The target is a bacterial PilT domain protein.

Target sequence: MKLLLDTHIVLWWLGMPERLRPEVHRTIADSDNLVFFSAVNSWEIAIKVSLGKLPVLDLEEMHRDLEKDYIRPLPVLPEHTQALVDLPWLHKDPFDRLLLAQAQHEELTLVTRDEAILAYPVSLLQG

Starting binder sequence: MSEGAEILRSLLEKYAKGETSPNRVAFRIMYYLDEDLLSKEEARELLEEVLDEDDAEEFAAYVRRQ

Predicted complex (target, then binder):
Amino acid sequence: MKLLLDTHIVLWWLGMPERLRPEVHRTIADSDNLVFFSAVNSWEIAIKVSLGKLPVLDLEEMHRDLEKDYIRPLPVLPEHTQALVDLPWLHKDPFDRLLLAQAQHEELTLVTRDEAILAYPVSLLQG
Amino acid sequence: MSEGAEILRSLLEKYAKGETSPNRVAFRIMYYLDEDLLSKEEARELLEEVLDEDDAEEFAAYVRRQ
């Protein structure tokens, strides 16, 4: 499978992996799968850190922690932002909307805990 | 001492040995405080007990803001 993690899944993976459904944890950890974190995840985290809402001490080290677990960086491209035009307004979070657009365009399965996102026409794995 | 405190102590000991990253520690503290699995006082006491002052201060600053 080709997976894209939403931000809550990234944070749970790093800090409280027992919160993930066991099958989701196994799927992310399976070396036969390609797993990505997005620049969108990093952007959302950086904003929350700058506002004092998350305790990330070093963002570059966080990226290295993810890469040590074989979770690969996915850049944001203009094609991803263009895909937002056709994305229904079922969910208002701009970070989640861009992740959904990336997942759709790159044909990735989005791993998310948000049941509201299940209504989108994108491959999803509920975390 | 709570179950969360015992788990955090173990993680802090790994951190002091260089066996885990500061972000994993910080996220664990965040989740345990948010879910009431660990009190702010327990977190502060463990940080002071297990880590040197420089390392503990960065995590302690986060705990104080909560």

Every structure and effect described here is computed by a prediction model rather than measured.

Given the first trial's swaps in the binder, Arg24 to Asn, Phe27 to Glu, Tyr32 to Ser and Glu58 to Leu, the model expects diminished binding. It cannot place this variant reliably, so the new contacts are unknown. Phe27 originally lies against target Leu11, Leu14, Pro55 and Val56, a nonpolar patch probably unsuited to a carboxylate, although any of the swaps could contribute.

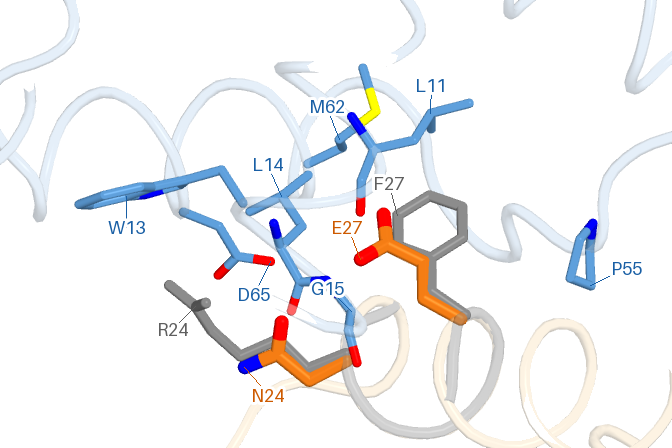
Phe27 to Glu and Arg24 to Asn, overlaid on the earlier pose near target Leu11, Leu14 and Asp65, with old side chains gray, new ones orange and target residues blue. Each close-up shows one of several predicted models, with close polar atoms joined by dashes; the text counts only contacts that most of the models share.

Swapping Phe27 to Ile alone in the starting design appears to help predicted binding greatly. Isoleucine keeps contact with target Leu14 and Val56 and trades Leu11 and Pro55 for Gly15, while binder Arg28 gains contact with target Met16. A smaller side chain that remains hydrophobic may let the binder's second helix settle more comfortably. This swap is carried forward.

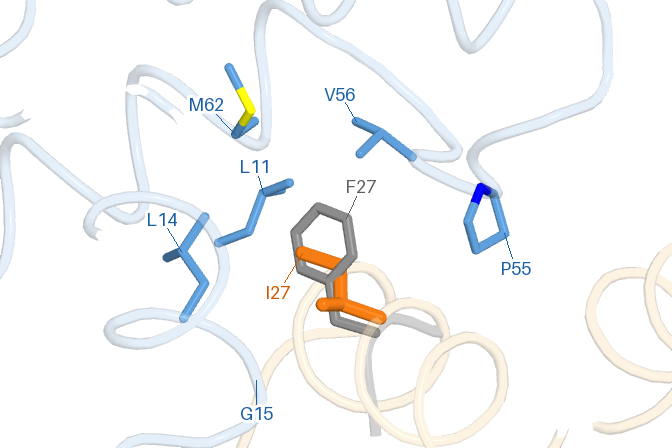
Phe27 to Ile beside target Leu11, Leu14, Gly15 and Val56.

The next trial combines Asn23 to Tyr, Tyr31 to Phe and Tyr62 to Trp; binding rises, according to the model. Where Asn23 hydrogen-bonds to the target backbone at Leu57 and Asp58, Tyr23 spreads across target Leu14, Leu57, Glu61, Met62 and Asp65, hydrogen-bonding to the last. Phe31 adds target His8 to its neighbours Leu11, Trp12 and Met16. On the fourth helix, Trp62 extends beyond target Pro55 to Lys53 and Leu54 and, like binder Gln66, bonds to the backbone of target Gly52. Broader aromatic coverage plausibly explains the gain, and all three swaps are kept.

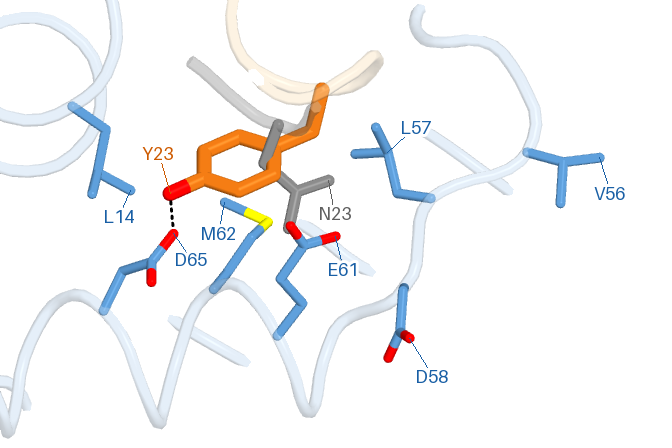
Asn23 to Tyr among target Leu14, Leu57, Glu61, Met62 and Asp65.

Together, Ser21 to Thr, Arg24 to His, Ala26 to Ser and Phe31 to Met seem to diminish predicted affinity sharply against the best design so far. No dependable arrangement emerges. Histidine may fail to reproduce the bonds from Arg24 to target Asp65 and the Leu14 backbone, while serine adds polarity beside target Pro55 and methionine removes a well-surrounded ring.

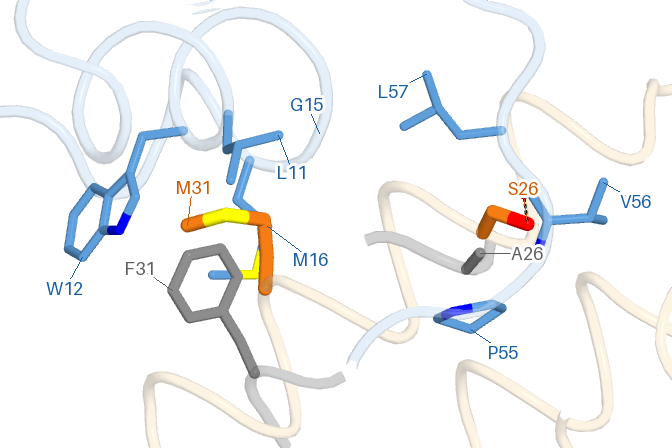
Phe31 to Met and Ala26 to Ser with target Trp12, Met16 and Pro55.

With Tyr23 to Phe, Arg28 to Asn and Phe31 to Gln, the model expects much weaker binding and leaves the binder's position uncertain. The swaps remove the hydroxyl directed at target Asp65, the charge paired with target Glu18 and the ring beside target Trp12. Their separate costs cannot be distinguished.

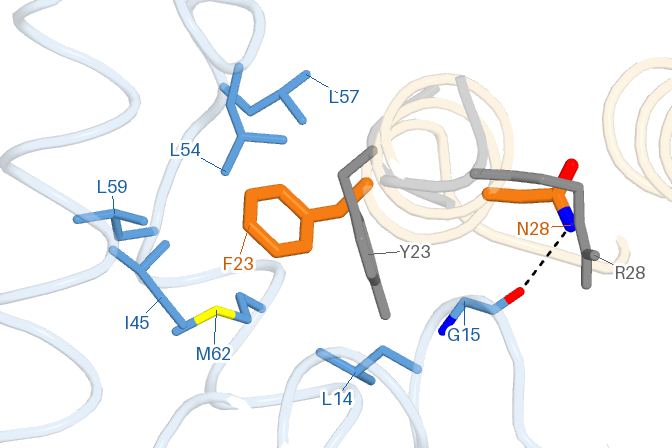
Tyr23 to Phe and Arg28 to Asn with target Leu14, Gly15 and Met62.

The single swap Trp62 to Phe appears to hurt modelled binding. Phenylalanine still meets target Lys53 and Pro55 but loses Leu54 and the hydrogen bond to Gly52. It is smaller than tryptophan and has no ring NH to donate, which probably costs more than a new bond from binder Gln66 to the target's Lys53 backbone returns.

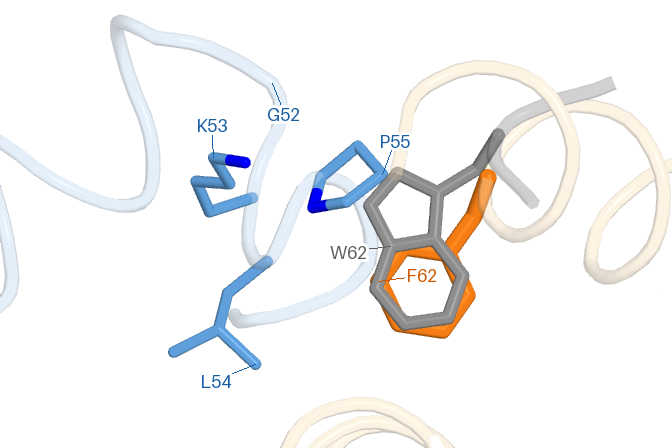
Trp62 to Phe beside target Gly52, Lys53, Leu54 and Pro55.

When Tyr23 to Ile, Ile27 to Lys, Glu35 to Asp and Trp62 to Leu are tried, predicted binding drops steeply. The complex is too uncertain to show new contacts. Likely liabilities are the loss of two hydrogen-bonding rings and the arrival of a charge where Ile27, in the best design so far, rests on target Leu11 and Gly15.

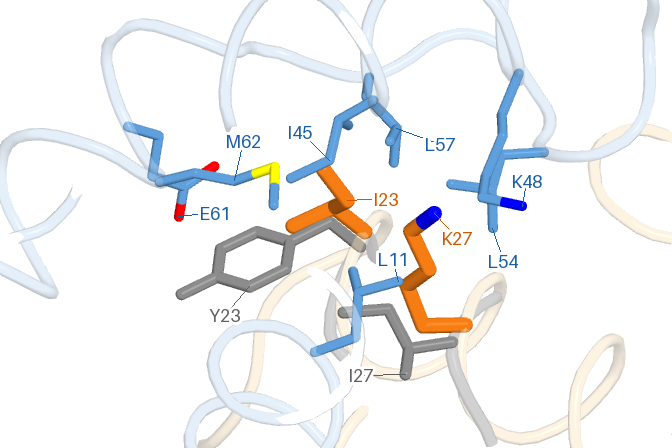
Tyr23 to Ile and Ile27 to Lys, overlaid on the earlier pose near target Leu11, Leu57 and Met62.

Pro22 to Tyr, Tyr23 to Asp and Glu35 to Asp jointly seem to lower computed affinity. Tyr22 bonds through its backbone to target Glu61, and Asp35 preserves the salt bridge to target Arg19. Asp23, however, loses contact with target Leu14 and brings negative charge close to target Glu61 and Asp65, suggesting repulsion as one cause.

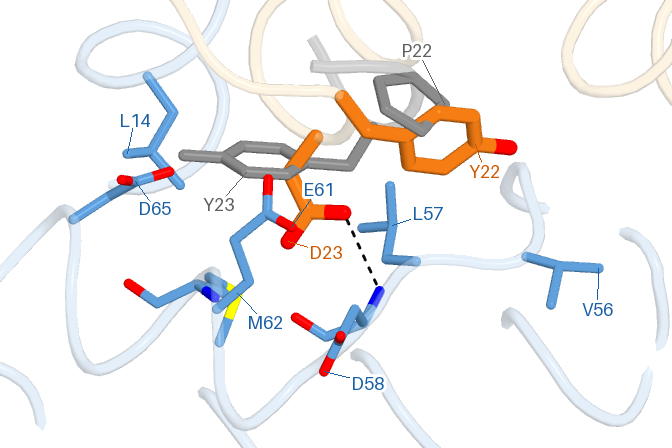
Tyr23 to Asp and Pro22 to Tyr near target Leu57, Glu61 and Asp65.

Given Tyr23 to Phe, Arg28 to Gly and Tyr32 to Asp, the expected binding is greatly diminished, with no trustworthy placement. Glycine cannot replace the links from Arg28 to target Gly15, Met16 and Glu18, and it tends to destabilize helices. Aspartate is also an unlikely substitute for a ring resting on target Met16.

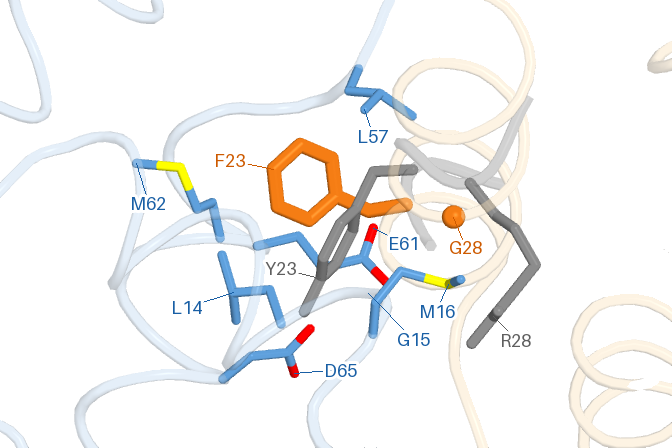
Tyr23 to Phe and Arg28 to Gly with target Gly15, Met16 and Asp65.

The combination of Ala26 to Leu, Arg28 to Gln and Phe31 to His looks very harmful to predicted binding. The docking geometry is unresolved, but leucine may crowd target Pro55, glutamine cannot form a salt bridge with target Glu18, and histidine offers a more polar ring to a largely hydrophobic patch.

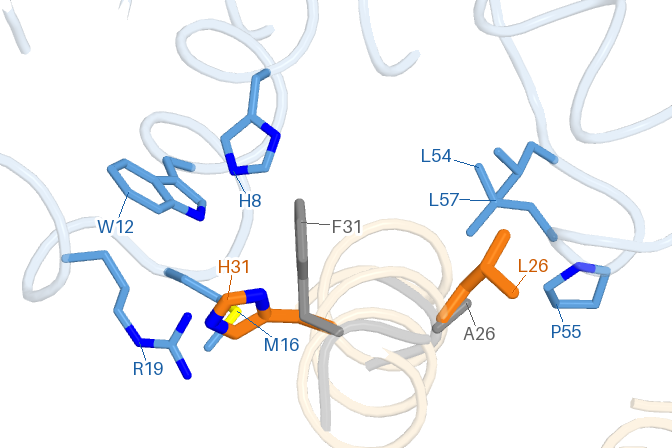
Phe31 to His and Ala26 to Leu, overlaid on the earlier pose near target Trp12, Met16 and Pro55.

Another trial brings Lys14 to Glu, Tyr23 to Asn, Arg24 to Glu and Asp54 to Glu; binding drops in the model. Binder positions 14 and 54 make no lasting target contact before or after. Asn23 reaches only target Leu57 and Asp58, and Glu24 forfeits arginine's bonds to target Leu14 and Asp65, so the loss probably arises at this pair.

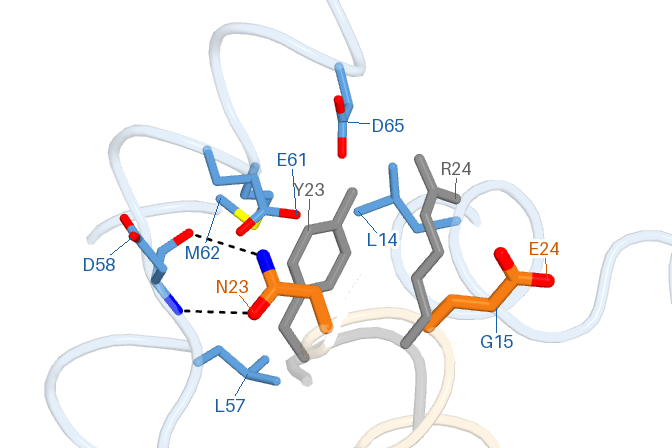
Tyr23 to Asn and Arg24 to Glu near target Leu14, Asp58 and Asp65.

Pro22 to Tyr, Asp34 to Glu, Glu35 to Asp and Leu37 to Glu seem to enhance predicted affinity. Unlike proline, Tyr22 rests against target Pro55 and Leu57. Glu37, in a binder loop, turns a marginal contact with target Arg19 into a salt bridge alongside that of Asp35, while Glu34 only grazes target Lys53. Both added packing and charge pairing may help, though neither is isolated. All four swaps enter the best design so far.

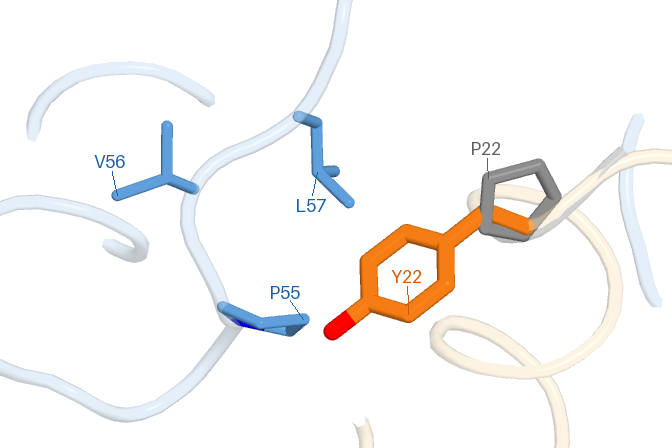
Pro22 to Tyr beside target Pro55, Val56 and Leu57.

For Ile7 to Thr, Tyr23 to Asn and Arg24 to Gln, the model expects reduced binding. Binder position 7 stays out of steady contact. Asn23 hydrogen-bonds to target Asp58 and Glu61 but gives up Leu14, Met62 and Asp65. Gln24 lacks arginine's salt bridge, and binder Tyr22 loses its packing. The new polar bonds apparently cannot repay these losses.

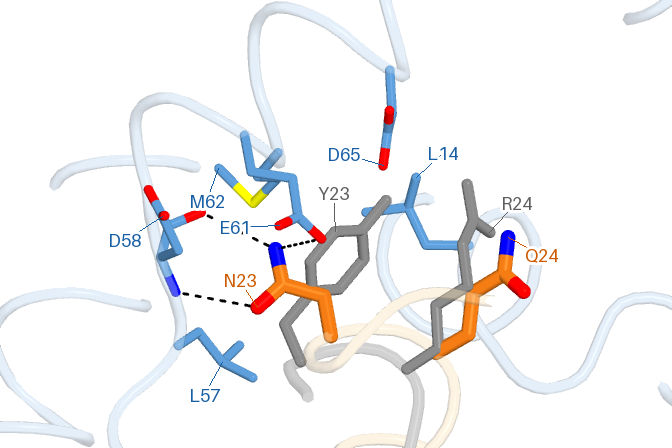
Tyr23 to Asn and Arg24 to Gln near target Leu14, Asp58, Glu61 and Asp65.

Swapping Arg24 to Lys, Leu38 to Ile and Ala61 to Glu appears to matter little for predicted binding. The latter two positions do not engage the target, and Lys24 merely brushes target Leu14 and Asp65. Arginine's bonds there may therefore be dispensable, at least when the positive charge remains. These swaps are not kept.

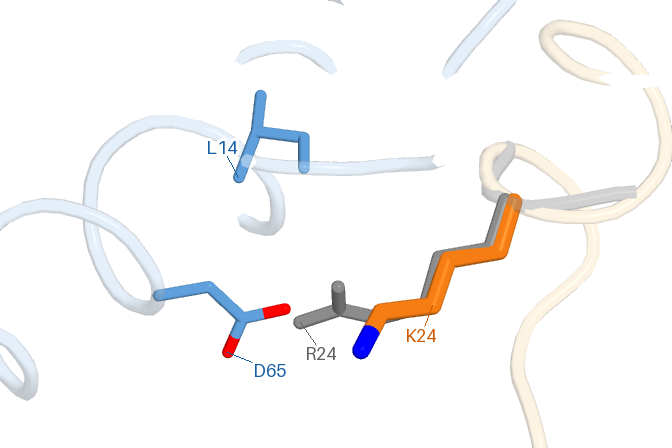
Arg24 to Lys beside target Leu14 and Asp65.

Trp62 to Arg is tried alone, and modelled binding falls sharply. Arginine touches target Pro55 and Val56 but abandons Lys53 and Leu54, and neither it nor binder Gln66 bonds to target Gly52. As with phenylalanine, the result suggests that this target loop prefers a broad ring carrying a well-placed hydrogen-bond donor.

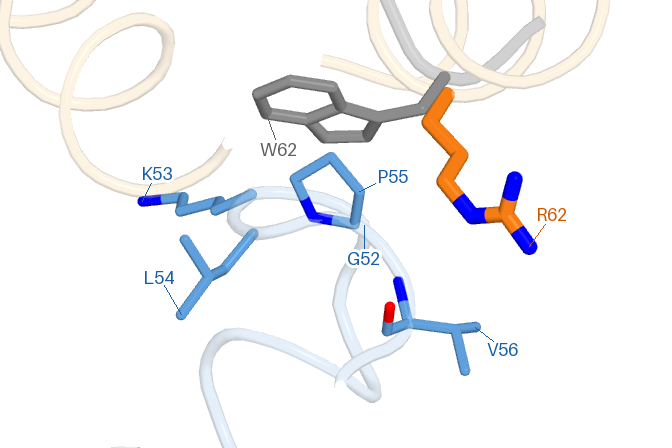
Trp62 to Arg along target Gly52 through Val56.

Ser21 to Lys, Tyr23 to Asn, Ile27 to Phe and Trp62 to Tyr seem to diminish computed affinity greatly. Lys21 pairs with target Asp65 but approaches the like charge of target Lys68. The other swaps restore starting residues: Asn23 covers less surface, and Tyr62 loses target Gly52 and Lys53. Phe27 touches more target residues than isoleucine does, although the earlier single swap suggests that wider contact here need not mean a better fit.

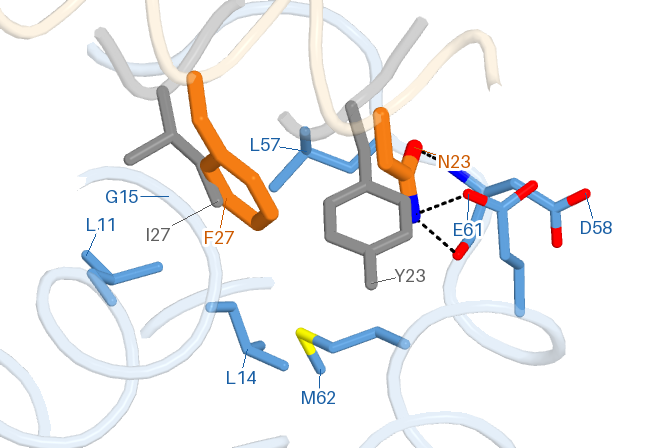
Tyr23 to Asn and Ile27 to Phe near target Leu11, Leu14, Asp58 and Glu61.

The best design overall carries Tyr22, Tyr23, Ile27, Phe31, Glu34, Asp35, Glu37 and Trp62. Its interface is confidently modelled, and its predicted binding is far better than that of the starting design.

Final binder sequence: MSEGAEILRSLLEKYAKGETSYYRVAIRIMFYLEDDELSKEEARELLEEVLDEDDAEEFAAWVRRQ

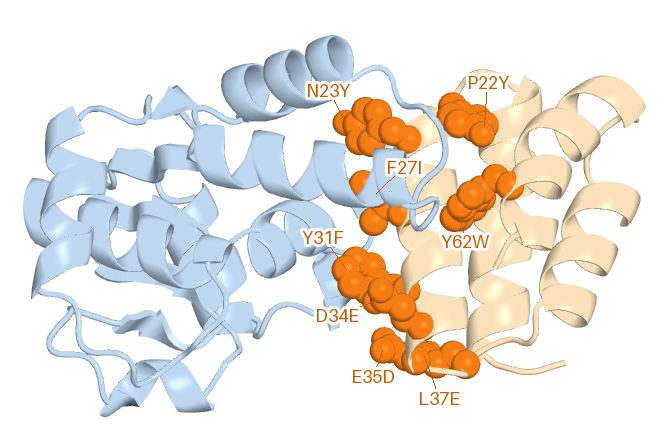
The final complex, with the target pale blue, the binder pale orange and side chains that differ from the start as orange spheres.

The predictions favor a binder whose second helix presents a hydrophobic face to target Leu11, Trp12, Leu14 and Met16, while its fourth helix holds the target loop from Gly52 to Pro55. Single swaps give the clearest guidance: compact isoleucine rather than phenylalanine at binder position 27, and tryptophan rather than phenylalanine or arginine at 62.

Grouped swaps support, less directly, Tyr23 spanning target Leu14 and Asp65, a nonpolar ring at binder position 31, and Tyr22 against target Pro55 and Leu57. They also favor complementary charges, with Arg28 facing target Glu18 and acidic binder residues 35 and 37 facing target Arg19. Binder position 24 appears to accept arginine or lysine. The changes to avoid, with the same caution about grouped swaps, are charge at binder position 27, short or acidic side chains at 23, polar ones at 31, and removal of Arg28.